Side-Chain Replacements in a Nanobody Against an Ankyrin Repeat Protein

The target was an ankyrin repeat family protein from Amygdaloideae.

Target sequence: MATDLEDEHIVEELVQLMSEEDLELKDNEGWTALALAAQRGNIKMVECMVRKSKKILSIPTEEENMTPILHASINEHWDVVDYLYSVTPLQDLMPEKGPYGATLLRNFIIGMKFGSLPSKI

Starting nanobody, numbered sequentially like the target: QVQLVESGGGLVQAGGSLRLSCGASGTTRGIYGRGWYRQASGKQRELVASINSFGIIKYADSVKGRFTISRDNAKNTVYLQMNSLKPEDTAVYYCKANQVIRDRRLKYWGQGTQVTVSS

The two are predicted to dock like this:
């Protein structure tokens, strides 16, 4: 954490230069900047982006069809998962699952954190 | 390293069925997405079906209602059941796996299996 302090300042400055529309763009693999930050566990970058735009919380990656919180969950970045869960409307956690997605995700998180997940992955 | 091995391709009459299998071996921890793509001669590779760790499934419009993707977690195998096959389904079918290990996104492709649908 301490060794990344200068990188965090640079990241915050770069995010401040991006418009809300820039944050909605997908790269050539179908990923938004938020999804990448969530997958990598970069909590400061995630917080900066979300403060600028709430719409990006529900944009899934194109191939995987997974929202940013799902990418953080798969990679066990629990601080990012906790933050994203607190700021994402329930129906947007898994858009195709609607509010039911919140229950599925909660059960997945519990199973992953405490080693009780059934034979999924 | 993940290795993907497809099987089940072949020649079939229009209206027939085939089932493709894709076994994954090696270091499979962190695989979060599996799928089938196809490439017809002279065309770009296109998604046919995908399934992720949360059970979210996506199909190309051209195969909805005819193809079914499924997985057997115990065997690390993904299947594509192809029913009501049409000549336009003729292509090389590739399975794909998306993996993440320590923030690195890795993609693996099978060797491809030919599906030919005769009229």
């Amino acid at each position: 954490m301490a060794t990344d302090l200068e990188d965090e300042h640079i990241v915050e400055e770069l995010v401040q230069l991006m418009s809300e529309e820039d944050l909605e763009l997908k790269d050539n693999e179908g990923w938004t900047a938020l999804a990448l930050a969530a997958q990598r566990g970069n909590i400061k970058m995630v917080e900066c982006m979300v403060r600028k735009s709430k719409k990006i919380l529900s944009i899934p990656t194109e191939e995987e069809n997974m929202t940013p919180i799902l990418h953080a969950s798969i990679n066990e970045h629990w601080d990012v998962v906790d933050y994203l869960y607190s700021v994402t409307p329930l129906q947007d956690l898994m858009p195709e699952k609607g509010p039911y997605g919140a229950t599925l995700l909660r059960n997945f998180i519990i199973g992953m954190k405490f080693g009780s997940l059934p034979s999924k992955i | 390293q993940v290795q993907l091995v497809e099987s089940g391709g072949g020649l079939v009459q229009a209206g027939g069925s085939l089932r493709l299998s894709c076994g994954a071996s090696g270091t499979t921890r962190g695989i979060y997405g599996r799928g089938w793509y196809r490439q017809a001669s002279g065309k770009q590779r296109e998604l046919v079906a995908s399934i992720n760790s949360f059970g979210i499934i996506k199909y190309a419009d051209s195969v909805k209602g005819r193809f079914t993707i499924s997985r057997d977690n115990a065997k690390n195998t993904v299947y594509l059941q192809m029913n009501s096959l049409k000549p336009e389904d003729t292509a090389v079918y590739y399975c794909k796996a998306n993996q993440v290990i320590r923030d690195r996104r890795l993609k693996y492709w099978g060797q491809g299996t030919q599906v030919t649908v005769s009229s």

All structures and binding effects were predicted by computer, and none was measured.

Step 1. Were the starting binder to take on N52->Y/F54->T, the predicted result would be a large loss of binding. In CDR2, N52 had hydrogen-bonded to the backbone of target E64 and touched M66, while F54 had rested against a hydrophobic patch formed by target M66, L70, I74, M94, L105 and F108. The variant could not be placed reliably. Tyrosine may have been too bulky or threonine too small, but their effects were not separated.

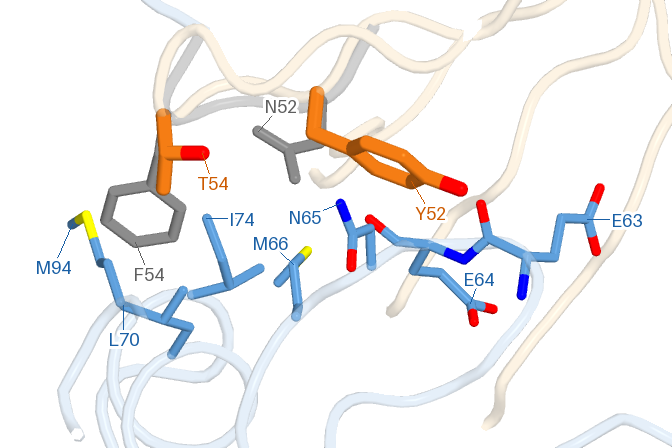
N52->Y/F54->T overlaid on the earlier pose near target E64, M66, L70 and I74, with old side chains gray, new ones orange and target residues blue. In every panel, a dashed line is a polar contact in that particular model; a bond that most other predictions lack is treated as absent in the text.

Step 2. The binder bearing N98->K was predicted to bind far worse than the running best, still the starting design. N98, in CDR3, had formed a hydrogen bond with target E63. Lysine might seem a natural partner for glutamate, yet no dependable complex emerged, suggesting that the short amide's geometry mattered more than added positive charge.

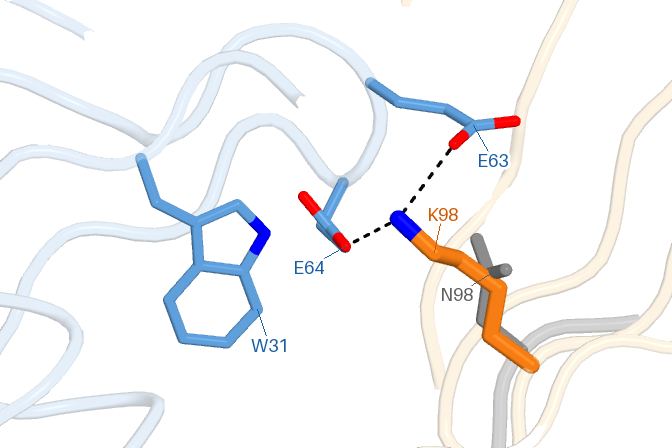
N98->K beside target W31, E63 and E64.

Step 3. The computed effect of I56->E on binding was strongly detrimental. I56, in CDR2, had lain against target N65 and E96. The variant's position was uncertain, but the replacement probably sacrificed a close-fitting nonpolar surface, and it may also have brought a negative charge near target E96.

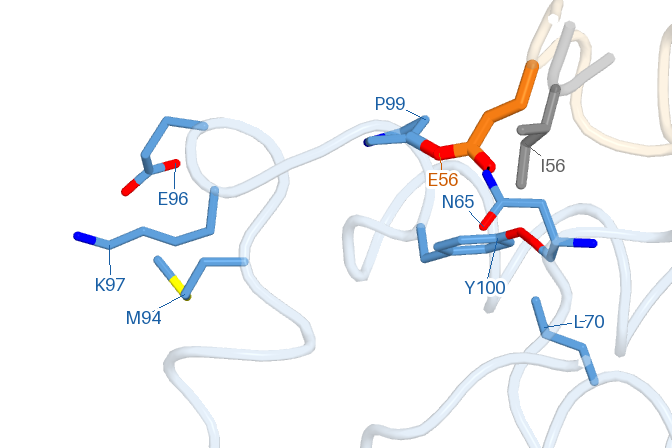
I56->E near target N65, M94, E96 and K97.

Step 4. With R105->Q, the expected result was a large loss of binding. The CDR3 arginine had formed a salt bridge with target E29 while leaning on W31 and Q39. Glutamine can donate hydrogen bonds, but it is shorter and uncharged, which may explain why the variant found no convincing position on the target.

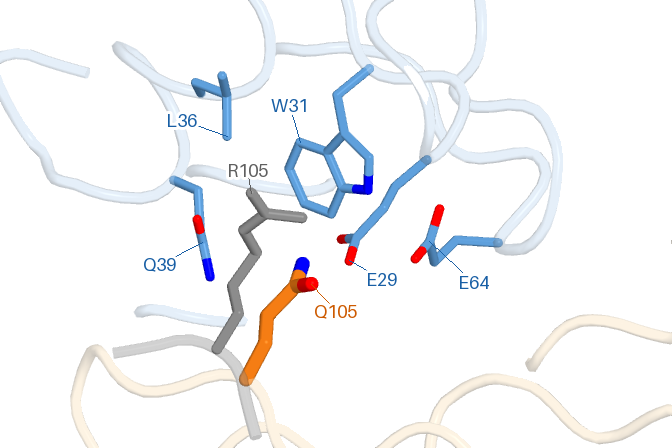
R105->Q beside target E29, W31 and Q39.

Step 5. The binder bearing R105->F was predicted to hold the target far less well than the running best. An aromatic ring could in principle lie against target W31, but it cannot pair with E29. No trustworthy complex was obtained, so nonpolar bulk appeared to be a poor substitute for arginine's charge and reach.

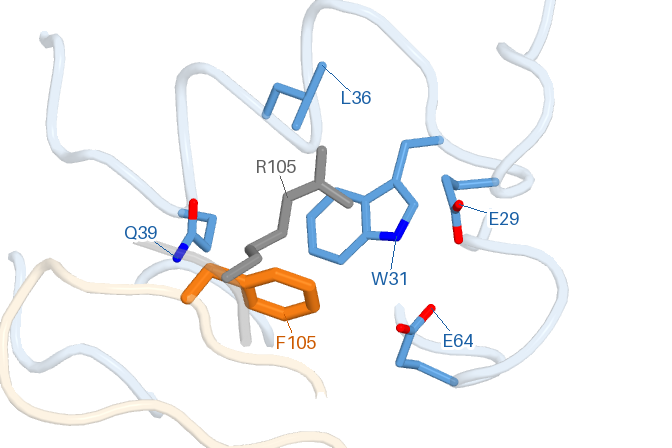
R105->F near target E29, W31, L36 and Q39.

Step 6. The predicted effect of S50->R was highly unfavorable. S50, in CDR2, had only grazed target E63, and the arginine variant could not be positioned with confidence. So faint a contact does not explain the result, though a long side chain may have crowded the binder residues already gathered around that glutamate.

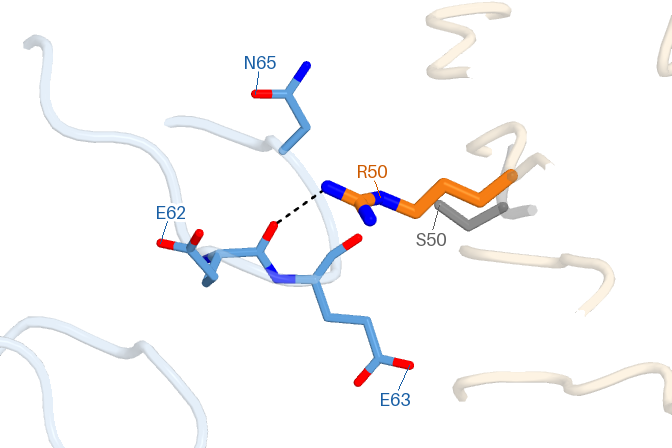
S50->R beside target E62, E63 and N65.

Step 7. Were the binder to take on F54->S/R105->T, predicted binding would fall sharply. Small hydroxyl side chains replaced both the ring on the target's hydrophobic patch and the arginine paired with target E29. No reliable arrangement remained, and either replacement, or both, could have been responsible.

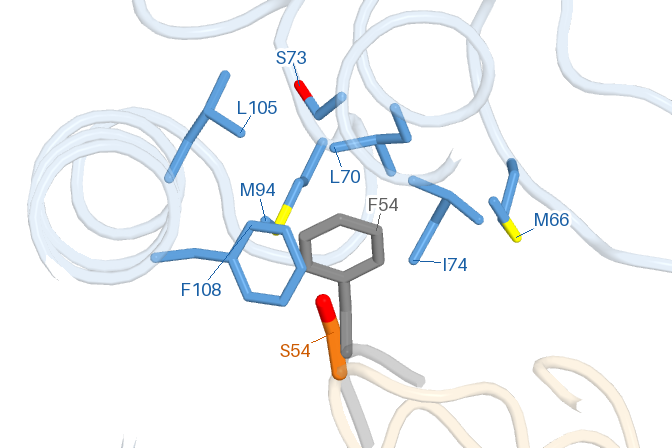
F54->S overlaid on the earlier pose among target M66, L70, I74, M94, L105 and F108.

Step 8. The binder bearing F54->R/D103->S was expected to bind far worse than the running best. D103, in CDR3, had touched target R40 and hydrogen-bonded to H77 and, through its own backbone, to Q39. The variant's placement was unresolved. Burying arginine in the hydrophobic patch would plausibly be costly, although this step alone could not apportion the loss.

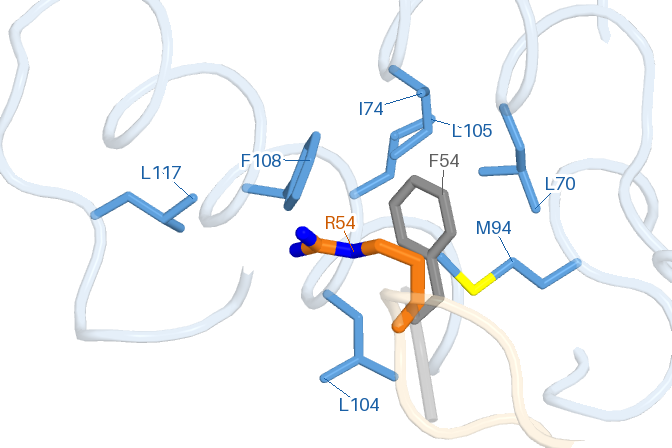
F54->R overlaid on the earlier pose near target L70, I74, M94, L105 and F108.

Step 9. The modelled effect of S53->N/D103->V was strongly detrimental. S53, in CDR2, had touched I121, the last residue of the target chain. Asparagine needed more room there, while valine offered no polar side chain for target H77. With no dependable complex and both positions changed together, these remained only possible explanations.

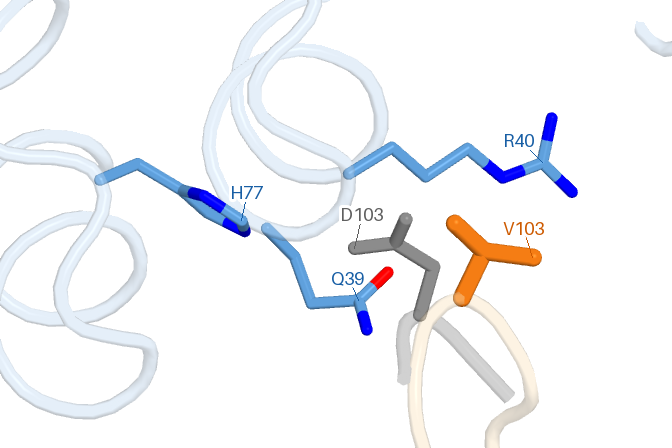
D103->V beside target Q39, R40 and H77.

Step 10. With F54->L/K58->E, the predicted result was a large loss of binding. Leucine kept binder position 54 hydrophobic but lacked the broad ring. K58, in CDR2, had donated a hydrogen bond to the backbone of target E62, whereas glutamate could not and brought negative charge toward the acidic E62–E64 loop. The variant had no credible placement, and leucine's own contribution stayed unknown.

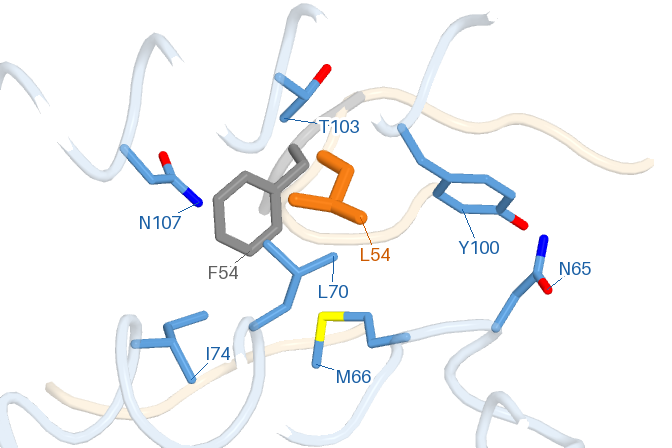
F54->L near target M66, L70, I74 and Y100.

Step 11. The binder bearing I56->V/D103->P was predicted to bind worse than the running best. Valine shortened the side chain lying against target N65 and E96. Proline constrained the CDR3 backbone and removed the polar side chain near target H77. The loss was milder than in the preceding steps, but the complex was again uncertain, and neither replacement could be singled out.

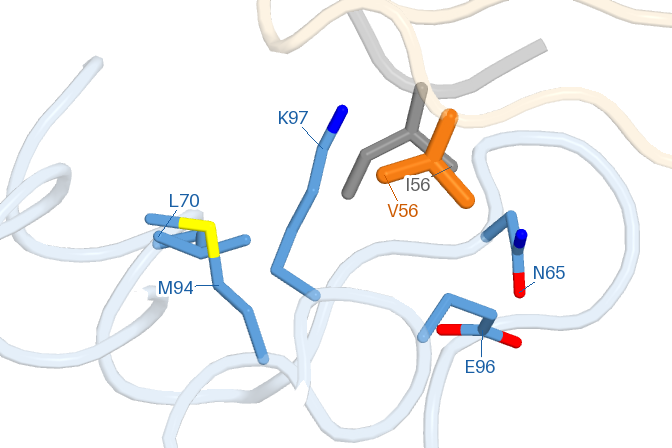
I56->V near target N65, M94 and E96.

Step 12. The computed effect of I56->H was strongly detrimental. A flat, polar ring replaced the branched hydrocarbon beside target N65 and E96, and the variant could not be placed reliably. Since histidine fared poorly without glutamate's negative charge, the site seemed to depend on isoleucine's shape and nonpolar character.

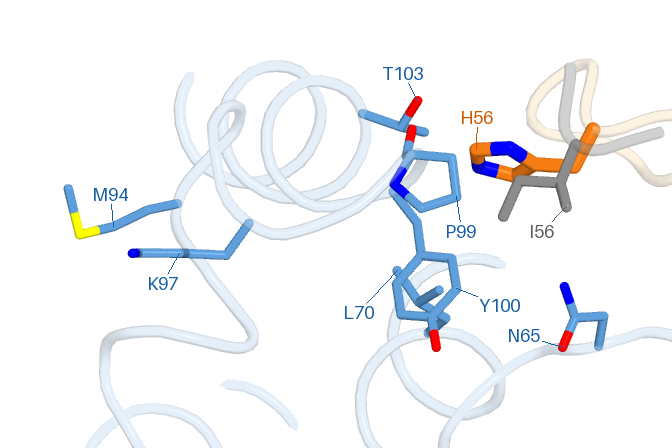
I56->H near target N65, L70, M94 and Y100.

Step 13. Were the binder to take on D103->S alone, the predicted result would be an improvement in binding. Serine gave up the contact with target R40 but kept the hydrogen bonds to Q39 and H77. Elsewhere, binder I31 gained a backbone-to-backbone hydrogen bond with target I121, and binder S50 bonded to the backbone of target E63. A small, neutral hydroxyl may have let the binder settle more closely. The result also pointed to F54->R as the likely source of the loss in step 8. This design became the running best.

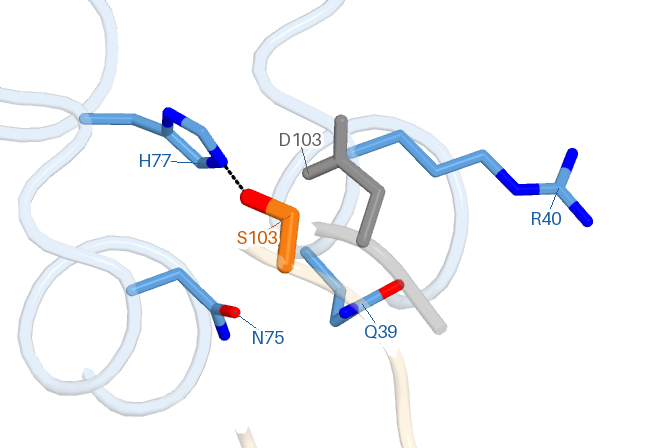
D103->S beside target Q39, R40, N75 and H77.

Step 14. The binder bearing G33->F was predicted to bind far better than the running best. The CDR1 glycine had only brushed target I121, whereas the new ring lay against target E63 and E64, and binder N98 gained a hydrogen bond to E64. Binder Y37 lost its close packing with E63, S50 its recent hydrogen bond, and N73 a contact with target I121. The ring probably filled empty space along the glutamates, whose methylene groups offer nonpolar surface despite their charged tips. The replacement was carried forward alongside S103.

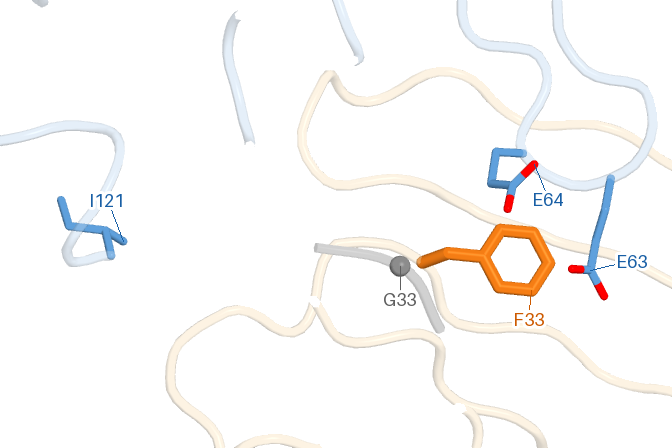
G33->F beside target E63, E64 and I121.

Step 15. The predicted effect of K96->H was highly unfavorable. Binder K96, in CDR3, had lain alongside target E63 and formed a salt bridge with it. Histidine is shorter and mostly uncharged at neutral pH, so it probably could not maintain that pairing. No convincing complex was found.

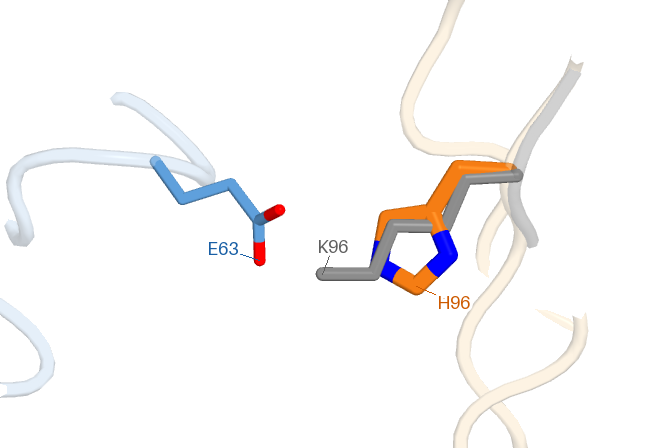
K96->H overlaid on the earlier pose beside target E63.

Step 16. With R105->Y, the expected result was a large loss of binding. Tyrosine kept the contacts with target W31 and Q39, made hydrogen bonds to Q39 and N75, and removed a positive charge that had sat close to target R40. However, the salt bridge with target E29 disappeared. Binder K96 also lost its packing against E63, N98 its bond to E64, and S103 its backbone bond to Q39. Every replacement tried for R105 lacked a positive charge, suggesting that the pairing with E29 helped hold CDR3 in place.

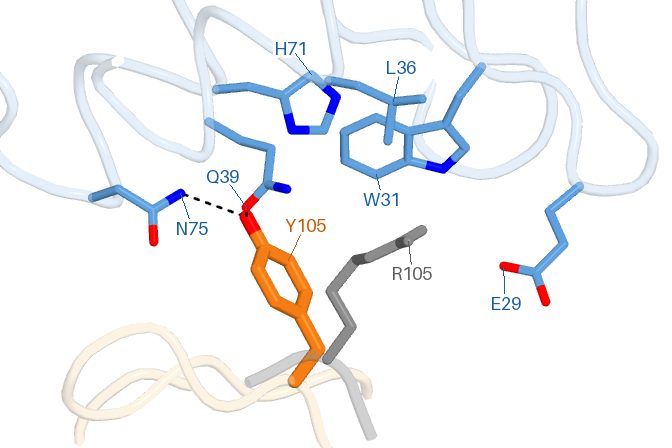
R105->Y near target E29, W31, Q39 and N75.

Step 17. The binder bearing G55->D/V100->S was predicted to bind better than the running best. In CDR2, G55 had made no lasting contact, whereas D55 hydrogen-bonded to target K97 through its own backbone. In CDR3, V100 had merely touched target N75, whereas S100 hydrogen-bonded to both N75 and Q39, as suits a hydroxyl between amides. Binder I31 also came to rest against target I121, and S103 gained a bond to the backbone of target Q39. Neither replacement was tried alone, so the credit belonged to the pair, and both entered the running best.

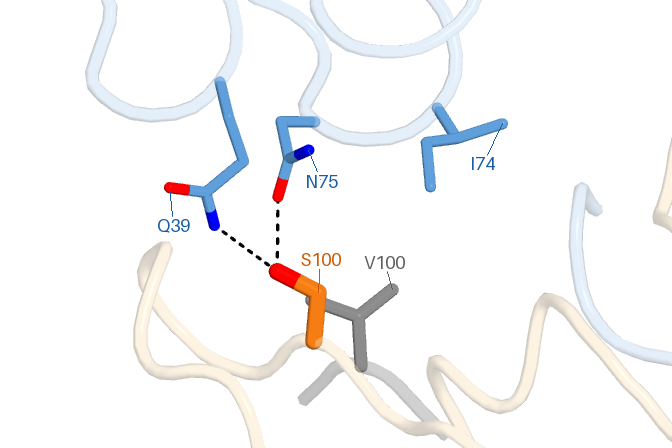
V100->S beside target Q39, I74 and N75.

Step 18. The modelled effect of F54->Q was detrimental. The binder shifted, and glutamine kept only L70 of the target's hydrophobic patch, touching target Y100 and T103 instead. Binder N52 and K58 gained hydrogen bonds to the backbone of target N65 and E62, respectively, but binder I31 and R34 lost their hold on target I121. As the only replacement of F54 made alone, this was the clearest sign that the ring's coverage of the patch anchored the binder.

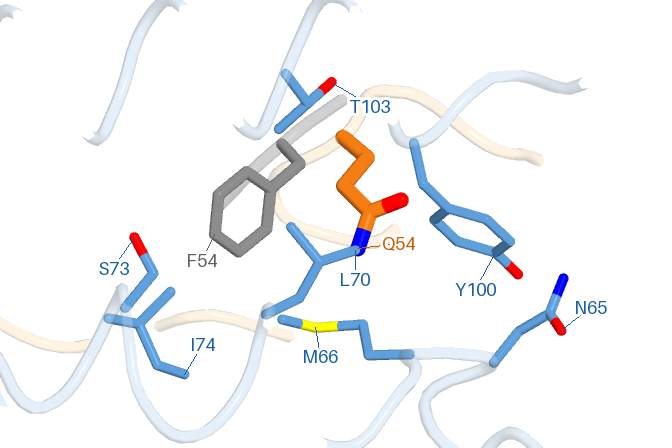
F54->Q near target L70, I74, Y100 and T103.

Step 19. Were the binder to take on S103->T, the predicted result would be essentially no change in binding. Threonine touched target R40 but lost serine's hydrogen bonds to Q39 and H77, while the backbone of binder R102 picked up a bond to Q39. These changes apparently offset one another, and the running best kept its serine.

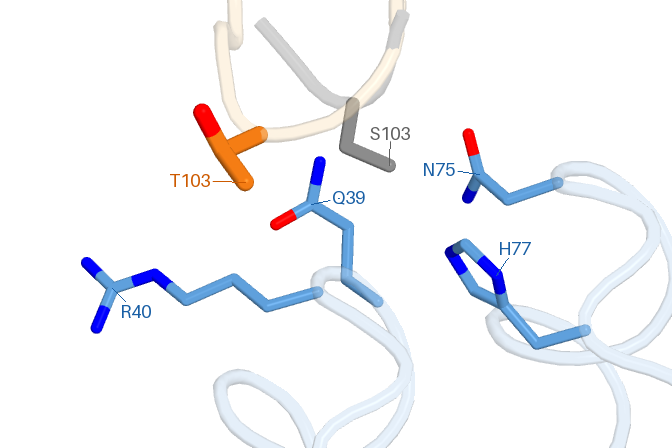
S103->T beside target Q39, R40, N75 and H77.

The best design overall came from step 17 and carried G33->F/G55->D/V100->S/D103->S. It was predicted to bind far better than the starting nanobody, with a confidently modelled interface.

Final sequence: QVQLVESGGGLVQAGGSLRLSCGASGTTRGIYFRGWYRQASGKQRELVASINSFDIIKYADSVKGRFTISRDNAKNTVYLQMNSLKPEDTAVYYCKANQSIRSRRLKYWGQGTQVTVSS

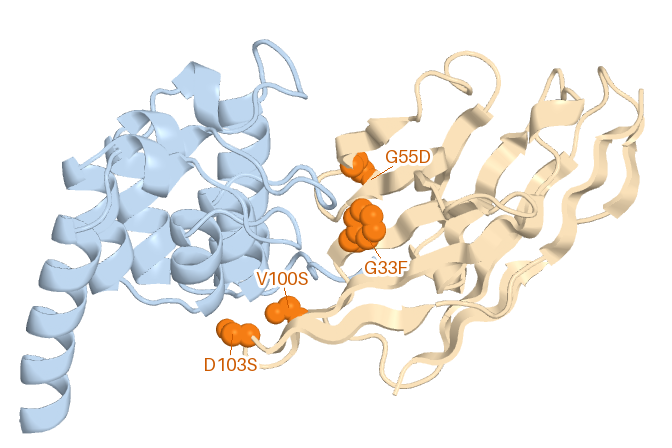
The whole final complex, with the target pale blue, the binder pale orange and the side chains that differ from the start as orange spheres.

The predictions favored a binder that covered the target's hydrophobic patch, from M66 and L70 to L105 and F108, with phenylalanine at position 54, supported by isoleucine at 56. Around target E63 and E64, they favored an aromatic ring at binder position 33, lysine at 96 and a short amide at 98, with Y32, Y37 and N52 supplying further hydrogen bonds. Target E29 was best met by arginine at binder position 105, accompanied by K107.

Near target Q39, N75 and H77, the predictions favored small hydroxyl side chains: serine or threonine at binder position 103, and serine at 100, the latter supported only in combination with D55. Binder I31 and R34 held the end of the target chain at I121.

The predictions argued against polar side chains at binder positions 54 and 56, against removing the positive charge at 96 or 105, and against long basic side chains at 50 or 98, however acidic the nearby target surface. They favored keeping the existing anchors while filling unused space and adding well-placed hydrogen bonds around them.